The target was a LuxR-family two-component transcriptional regulator from Spirochaetales.

Target sequence: MAKTFYIVDDHELLRIGTISFIEKKSDWICKGNAGTPESELSDLALLSGGNMLPDLVISDLNFSGDDAGFDFIAKLHTLYPELKIIVYSMFFSAGMVQTAIQNGAAGYISKNAPSDELIECMENAFVQKELRENLVKFNSFTDALTQREKQVMALILQNLSNMQIAEKLQIRQRAVENYISSIYEKTGINDKKEFISQFGK

Starting nanobody (VHH), numbered sequentially rather than by an antibody scheme: EVQLVESGGGLVKPGGSLRLSCAASGFTLSSYVMFWFRQAPGKEREFVSAIAPGGGTNYADSVKGRFTISRDNAKNSLYLQMNSLRAEDTAVYYCVTAGLSPYGFKYYWGQGTLVTVSS

Here is the predicted structure of the unmutated complex.
């Protein structure tokens, strides 16, 4: 039986081109598309009410400068637990992948990828749910951090400056800079504000 | 290139034991959640066990107490010790991980190794 998908992305030409590619190169059938999360929610509610919910959604993370994409993935996963969600984004890092998975995504792929890898990502979204559940349960980028790095990370999340962290841990500011650089490399994020957004509460 | 190669499958009598190995290349195995899955003839793939970078483990109820997942970081290898084998354990066993590729998040599956439990 042919699988069905829905795509949400604020870039209309990309949406249309992606739909055309997928339908030409596979047995997947598009059930709709939207430029905004709100339009997608309305469409999915109608489809769900008719017992025609798509098998998978291809979702962007950024909608008109709004960075609510991860929260939207979490909302879809809560509303439709059997719906598979893959992220299709210009941006990619280890931290973004981890957050997407924690919020219910079953896959993550860059818009820079070869187009046939998108179809592979879509097929891989239907592997056993225990893969995602254990990745959520066990796969924490913070568990790869050393004890000192964990101490530094905790102070970053409290919004302390490098000087304040150095004073609190009684180490040189250069050492704090080195720990922060290592933490950012391991988490895939290199901006303090974004780091607090991704790993803070 | 990420590769996972399973070995150690074979024919074993009920009640017997077998140890499966998975050699990993192209990544550091200890940095990722590693999995065993299996597929019996005519059935869907099913979860067997997982081991996390921190050493935490998880097991399917059907194998808990009989199977033990482990790894050897120096050899970059994953293991599954299977004891008290039953006919229902007959399957192709797969080593699996999820990791980053140049373009995103990808699942990597080995080719599998056949375990047959029969009199």
């Amino acid at each position: 039986m042919a699988k069905t998908f829905y795509i949400v992305d604020d870039h209309e030409l990309l949406r249309i081109g992606t739909i055309s590619f997928i339908e030409k190169k596979s047995d997947w059938i598009c059930k709709g598309n939207a430029g905004t999360p709100e339009s997608e929610l309305s469409d999915l509610a109608l489809l769900s009410g008719g017992n025609m919910l798509p098998d998978l959604v291809i979702s962007d993370l950024n909608f008109s400068g709004d960075d609510a994409g991860f929260d939207f993935i979490a909302k879809l996963h809560t509303l439709y637990p059997e719906l598979k969600i893959i992220v299709y984004s210009m941006f990619f890092s280890a931290g973004m992948v981890q957050t997407a998975i924690q919020n219910g995504a079953a896959g993550y792929i860059s818009k820079n990828a070869p187009s046939d890898e998108l179809i592979e990502c879509m097929e891989n979204a239907f592997v056993q749910k225990e893969l995602r559940e254990n990745l959520v349960k066990f796969n924490s980028f913070t568990d790869a951090l050393t004890q000192r790095e964990k101490q530094v990370m905790a102070l970053i999340l409290q919004n302390l400056s490098n000087m304040q962290i150095a004073e609190k841990l009684q180490i040189r500011q250069r050492a704090v800079e080195n720990y922060i650089s290592s933490i950012y490399e391991k988490t895939g994020i290199n901006d303090k504000k974004e780091f607090i957004s991704q790993f803070g509460k | 290139e990420v590769q996972l190669v399973e070995s150690g499958g074979g024919l074993v009598k009920p009640g017997g034991s077998l140890r499966l190995s998975c050699a990993a290349s192209g990544f550091t195995l200890s940095s990722y959640v590693m999995f065993w899955f299996r597929q019996a003839p005519g059935k869907e793939r099913e979860f067997v066990s997982a081991i996390a970078p921190g050493g935490g483990t998880n097991y399917a109820d059907s194998v808990k107490g009989r199977f033990t997942i482990s790894r050897d970081n120096a050899k970059n290898s994953l293991y599954l010790q299977m004891n008290s084998l039953r006919a229902e354990d007959t399957a192709v066993y797969y080593c699996v991980t999820a990791g980053l590729s140049p373009y995103g998040f990808k699942y990597y599956w080995g080719q599998g190794t056949l375990v047959t439990v029969s009199s």

All structures and outcomes described here came from computational prediction, not from an assay.

Step 1 introduced V33K into the binder's CDR1, where valine lay against target L135 and F138. The variant ranked lower than the starting design, which remained the parent sequence. K33 touched only target F138, and binder N58 lost its hydrogen bond to target N134. A charged side chain probably suited this hydrophobic patch poorly.

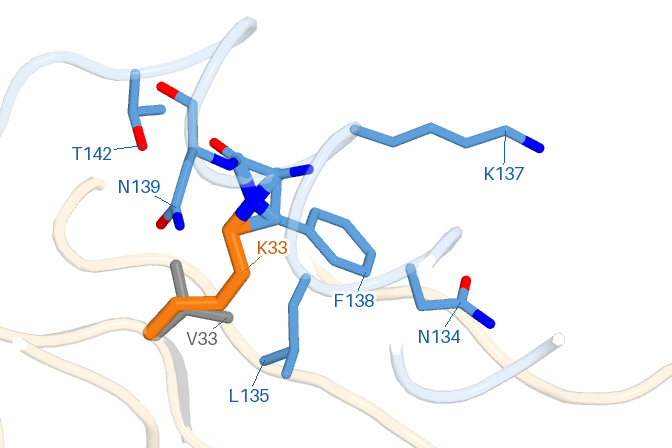
V33K is shown near target L135 and F138, with the old side chain gray, the new one orange and target residues blue. Each close-up shows one of several predicted models, with close polar atoms joined by dashes; the description keeps to bonds found in a majority of the models.

Step 2 combined G104D and Y107I in CDR3. G104 had only grazed target F92, Y108 and I109, while Y107 rested on target N124, V127 and L131. The pair underperformed severely in silico and gave no reliable pose. A carboxylate in nonpolar surroundings or the loss of the aromatic ring could have been responsible.

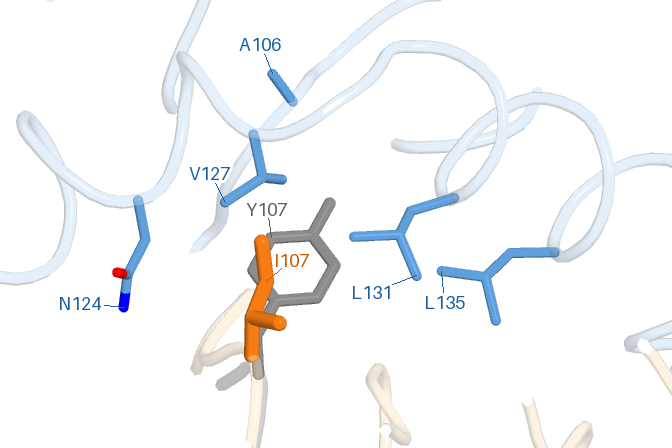
Y107I is overlaid on the earlier pose, beside target N124, V127 and L131.

Step 3 paired F35S in CDR1 with F105N in CDR3. F35 had contacted target L131, N134 and L135; F105 had contacted target V97, I101, G107 and L135 and shared a backbone hydrogen bond with target Y108. The modelled interaction became much weaker. The binder could not be placed with confidence, plausibly because small polar residues left two hydrophobic surfaces uncovered.

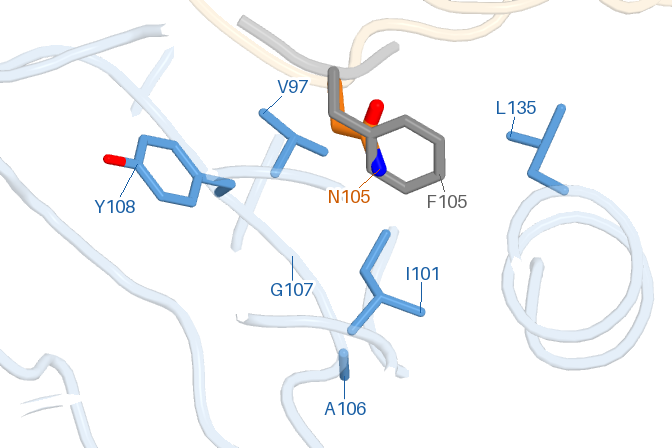
F105N is shown with target V97, I101, Y108 and L135.

Step 4 made the CDR3 mutation L100P, at a leucine that touched target F92, A94 and V97. It ranked higher and became the parent sequence. P100 had no persistent target contact, but binder Y107 gained a backbone hydrogen bond to target N124, and binder F105 exchanged target L135 for A106. Proline may have favored a useful loop conformation, since its own contacts did not explain the gain.

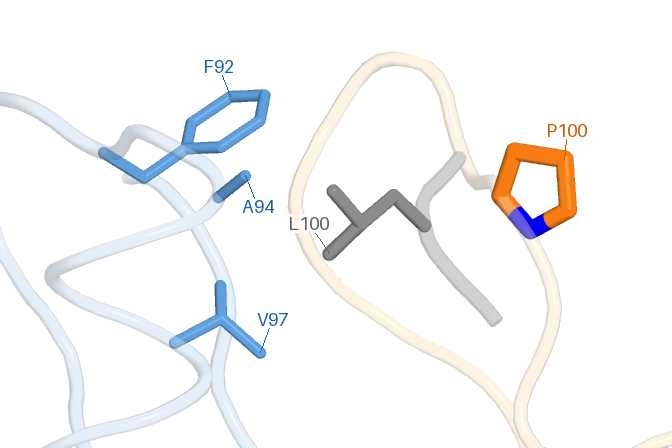
L100P is shown beside target F92, A94 and V97.

Step 5 tested F35L with F105W. F35 lay against target L131, N134 and L135, and F105 against target V97, I101 and A106 through Y108. Together, the mutations were predicted to destabilize the complex greatly, and no dependable pose emerged. Both positions stayed hydrophobic, which suggested that size or shape mattered at one or both.

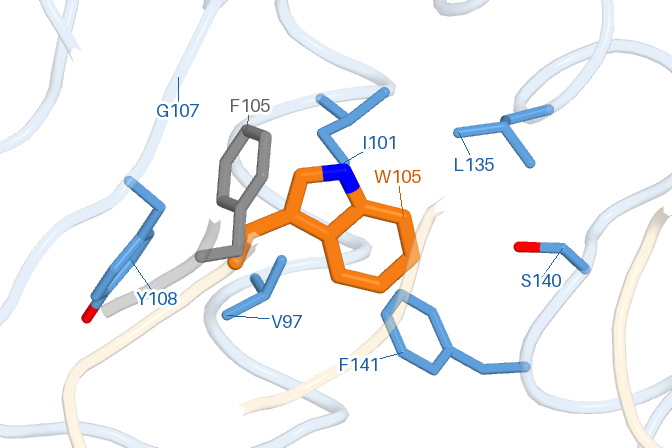
F105W appears among target V97, I101, Y108 and F141.

Step 6 changed adjacent CDR3 residues with G104M and F105L. The glycine had skimmed target F92, Y108 and I109, and the phenylalanine had covered target V97, I101 and A106 through Y108. This variant outperformed the parent sequence in silico, and both mutations were carried forward. M104 reached target I109, E120 and C121, while L105 retained target V97 and the backbone hydrogen bond to target Y108. Binder Y107 lost its hold on target N124. Methionine may have filled space that glycine left empty, although the two mutations were not tested separately.

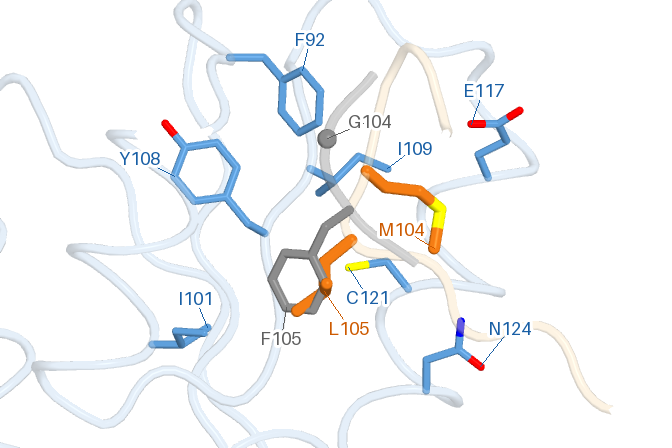
G104M and F105L are shown with target Y108, I109 and C121.

Step 7 brought together G56I in CDR2 and K106Y in CDR3. G56 made marginal contact with target F138, and K106 formed a salt bridge with target E120. The design ranked far lower. I56 settled against target F138, but Y106 only brushed target E120 and N124. Loss of the charge pair was a likely cost, though replacing glycine may also have strained CDR2.

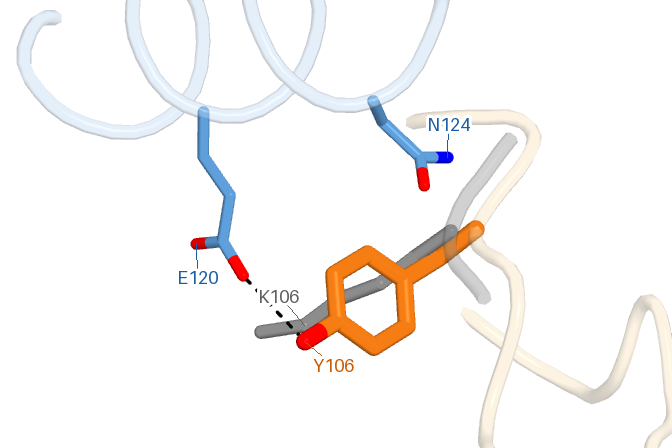
K106Y is shown next to target E120 and N124.

Step 8 introduced T57P at a CDR2 residue that scarcely touched target F138. The modelled interaction weakened sharply, leaving the pose uncertain. So slight a contact could hardly account for this; proline may instead have distorted the backbone next to binder N58.

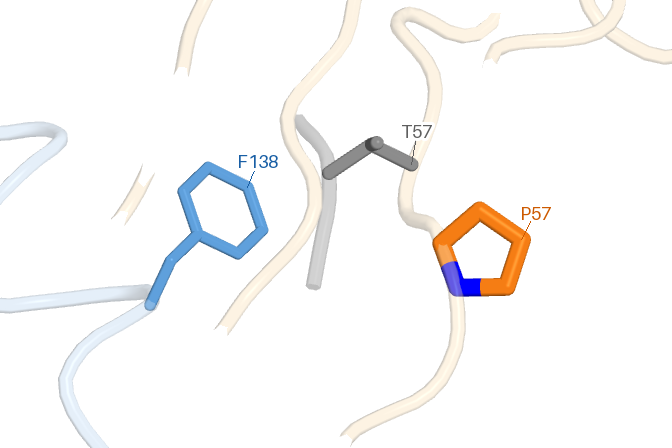
T57P is shown near target F138.

In step 9, V33A shortened the CDR1 side chain that met target L135 and F138. It underperformed by a wide margin in silico. A33 kept target F138 and gained a backbone hydrogen bond to target N139, but no longer reached target L135, and binder A50 and N58 lost their interactions with target N134. Valine's compact hydrophobic bulk probably helped seat this face of the binder.

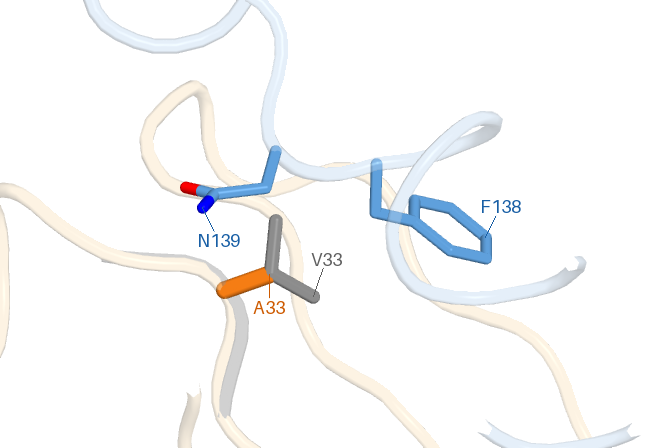
V33A is shown by target F138 and N139, with the old binder overlaid on the new pose.

Step 10 combined V33A with L105F. V33 had touched target L135 and F138, and L105 had touched target V97 while bonding to the backbone of target Y108. The combination ranked far below the parent sequence. F105 added contacts with target I101, Y108 and L135, whereas A33 held only target F138. Since V33A alone had been very costly, the drop could not be assigned to phenylalanine.

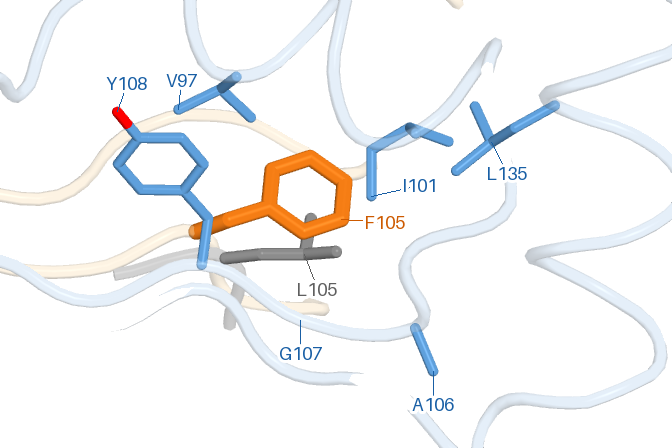
L105F appears with target V97, I101, Y108 and L135.

Step 11 replaced two CDR3 tyrosines through Y103W and Y107V. Y103 shared a backbone hydrogen bond with target S110 and lay along target N112, A113 and P114; Y107 contacted target V127, L131 and L135. Strong destabilization of the complex was predicted. The binder shifted, placing W103 against target I101 and V107 against target N124 and L131. The backbone bond to target S110 was gone, suggesting that one or both mutations had disturbed the alignment of CDR3.

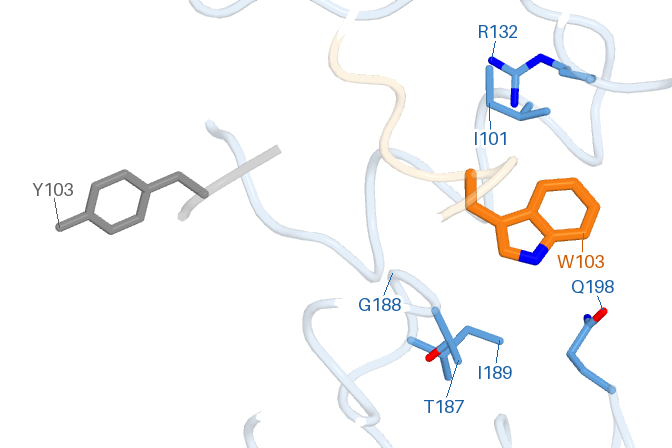
Y103W is shown near target I101, with the old binder overlaid on the new pose.

Step 12 paired G56A, at the glycine bordering target F138, with Y107R, at the tyrosine lying on target V127, L131 and L135. The variant ranked much lower, and its placement was unreliable. Arginine may have been poorly tolerated on that aliphatic surface, although an effect of G56A could not be excluded.

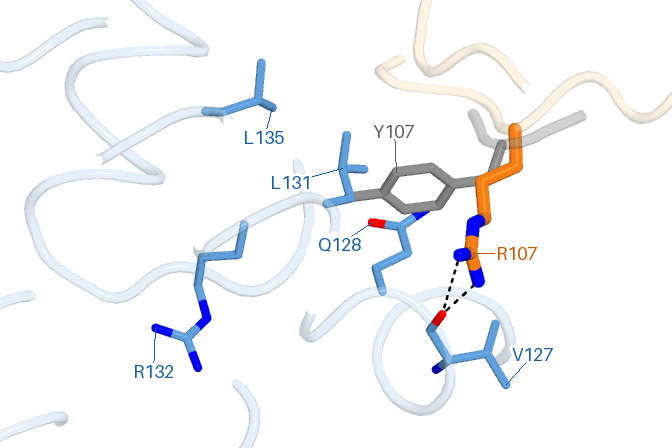
Y107R is shown among target V127, L131 and L135.

Step 13 tested N58T in CDR2 with K106N. N58 had hydrogen-bonded to target N134 and touched target K137 and F138, while K106 had paired with target E120. The modelled interaction became far weaker. T58 bonded to target K137 instead, and N106 to target N124. These new hydrogen bonds apparently did not make up for the original bond and salt bridge.

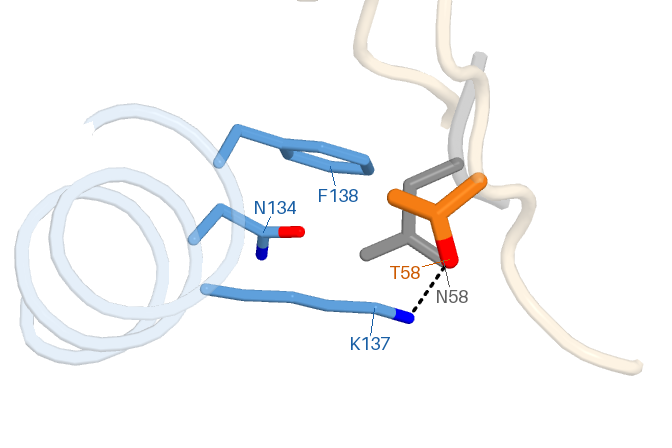
N58T is shown with target N134, K137 and F138.

Step 14 introduced M104Q and L105F, where methionine contacted target I109, E120 and C121, and leucine met target V97 and the backbone of target Y108. In silico, the pair greatly underperformed the parent sequence. The pose moved, Q104 touched only target F92, and F105 spread over a broader surface, but the backbone bonds to target Y108 and S110 disappeared. Because phenylalanine had supported those bonds in earlier designs, the polar glutamine was the likelier cause.

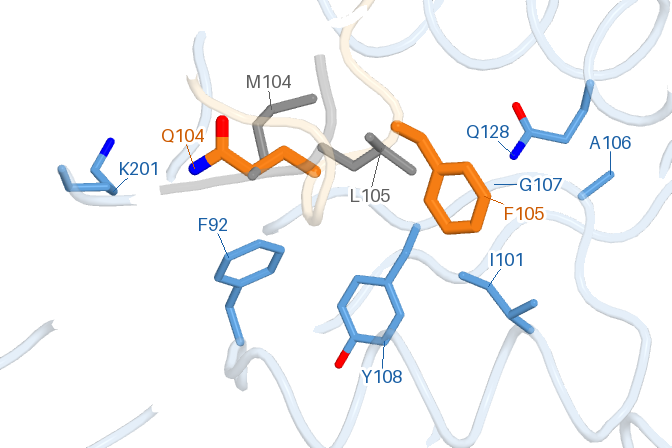
M104Q and L105F are shown near target F92, I101 and Y108, with the old binder overlaid on the new pose.

In step 15, N58Q lengthened the amide side chain that bonded to target N134 and lay against target K137 and F138. This mutation was predicted to destabilize the complex substantially. Q58 kept only target F138, and binder A50 also lost contact with target N134. The hydrogen bond seemed to depend on asparagine's exact reach.

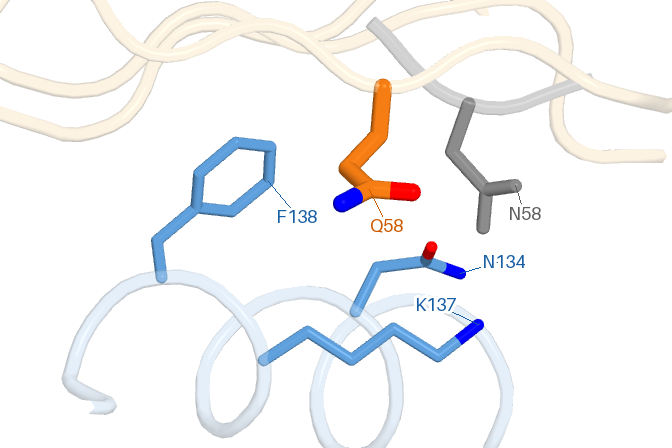
N58Q appears beside target N134, K137 and F138.

Step 16 joined A52V in CDR2 with K106R. A52 had rested on target F138, and K106 had formed the salt bridge to target E120. The result ranked far lower. R106 paired with both target E117 and E120, but the pose changed: V52 met target F199, and binder V33 lost target F138. With the charge pairing preserved, crowding at position 52 was a plausible but unproven explanation.

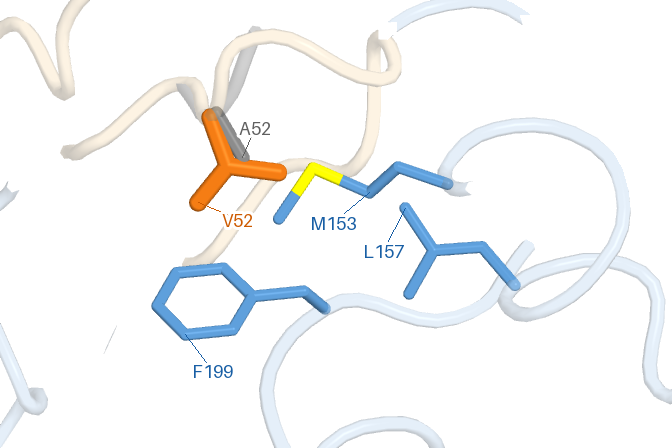
A52V is shown near target M153, L157 and F199, with the old binder overlaid on the new pose.

Step 17 made the single mutation M104I at the residue touching target I109, E120 and C121. The modelled interaction got weaker. I104 contacted target E117 and E120 but not I109 or C121, suggesting that a shorter, branched side chain could not follow methionine's path.

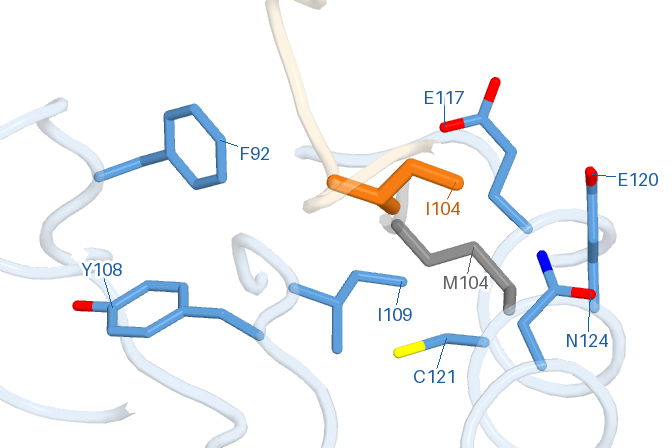
M104I is shown with target I109, E117, E120 and C121.

Step 18 combined A52G with the reversion P100L. A52 lay against target F138, whereas P100 had no lasting target contact. The pair was predicted to stabilize the complex and was retained. G52 only grazed target F138, while L100 contacted target F92, A94, V97 and F141. Binder L105 also reached target F141, and binder Y107 hydrogen-bonded to the backbone of target A106. Since proline had ranked above leucine in step 4, either the preference at position 100 depended on the altered residues 104 and 105, or A52G supplied the gain.

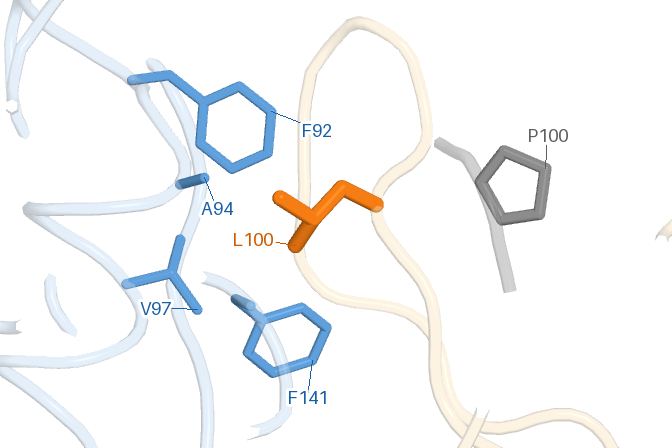
P100L is shown among target F92, A94, V97 and F141.

The design from step 18 was the best overall. It differed from the start by A52G, G104M and F105L, ranked far higher, and had a confidently predicted interface.

Final sequence: EVQLVESGGGLVKPGGSLRLSCAASGFTLSSYVMFWFRQAPGKEREFVSAIGPGGGTNYADSVKGRFTISRDNAKNSLYLQMNSLRAEDTAVYYCVTAGLSPYMLKYYWGQGTLVTVSS

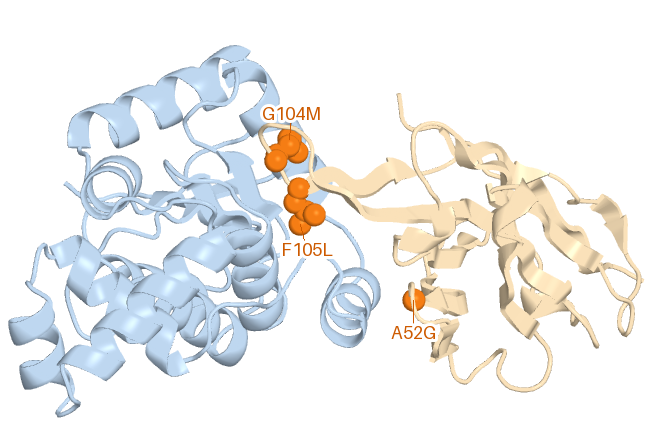
The final complex is shown with the target pale blue, the binder pale orange and the side chains that differ from the start as orange spheres.

Overall, the predictions favored a binder whose CDR3 paired its backbone with target Y108 and S110, through binder positions 105 and 103, and surrounded those bonds with hydrophobic contacts. Position 104 did best with a long, unbranched methionine reaching target I109 and C121. Position 105 accommodated leucine or phenylalanine, and the choice of leucine or proline at 100 may have depended on context. The higher-ranking designs all kept binder Y103 along target N112 to P114, binder Y107 on target V127 and L131, and the positive charge of binder K106 opposite target E120.

Outside CDR3, the predictions favored hydrophobic V33 and F35 against the target surface formed by L131, L135 and F138, a small residue at 52, and asparagine at 58 to bond with target N134. Framework residues F37, E44, R45 and F47 contacted the target between Q128 and N134 but were never varied.

The clearest changes to avoid, each tested alone, were lysine or alanine at 33, proline at 57, glutamine at 58 and isoleucine at 104. Polar residues at 104 or 105, tryptophan at 105, valine at 52, and replacements of binder F35, G56, Y103, K106 or Y107 appeared only in double mutants that ranked far lower, so their individual costs remained uncertain.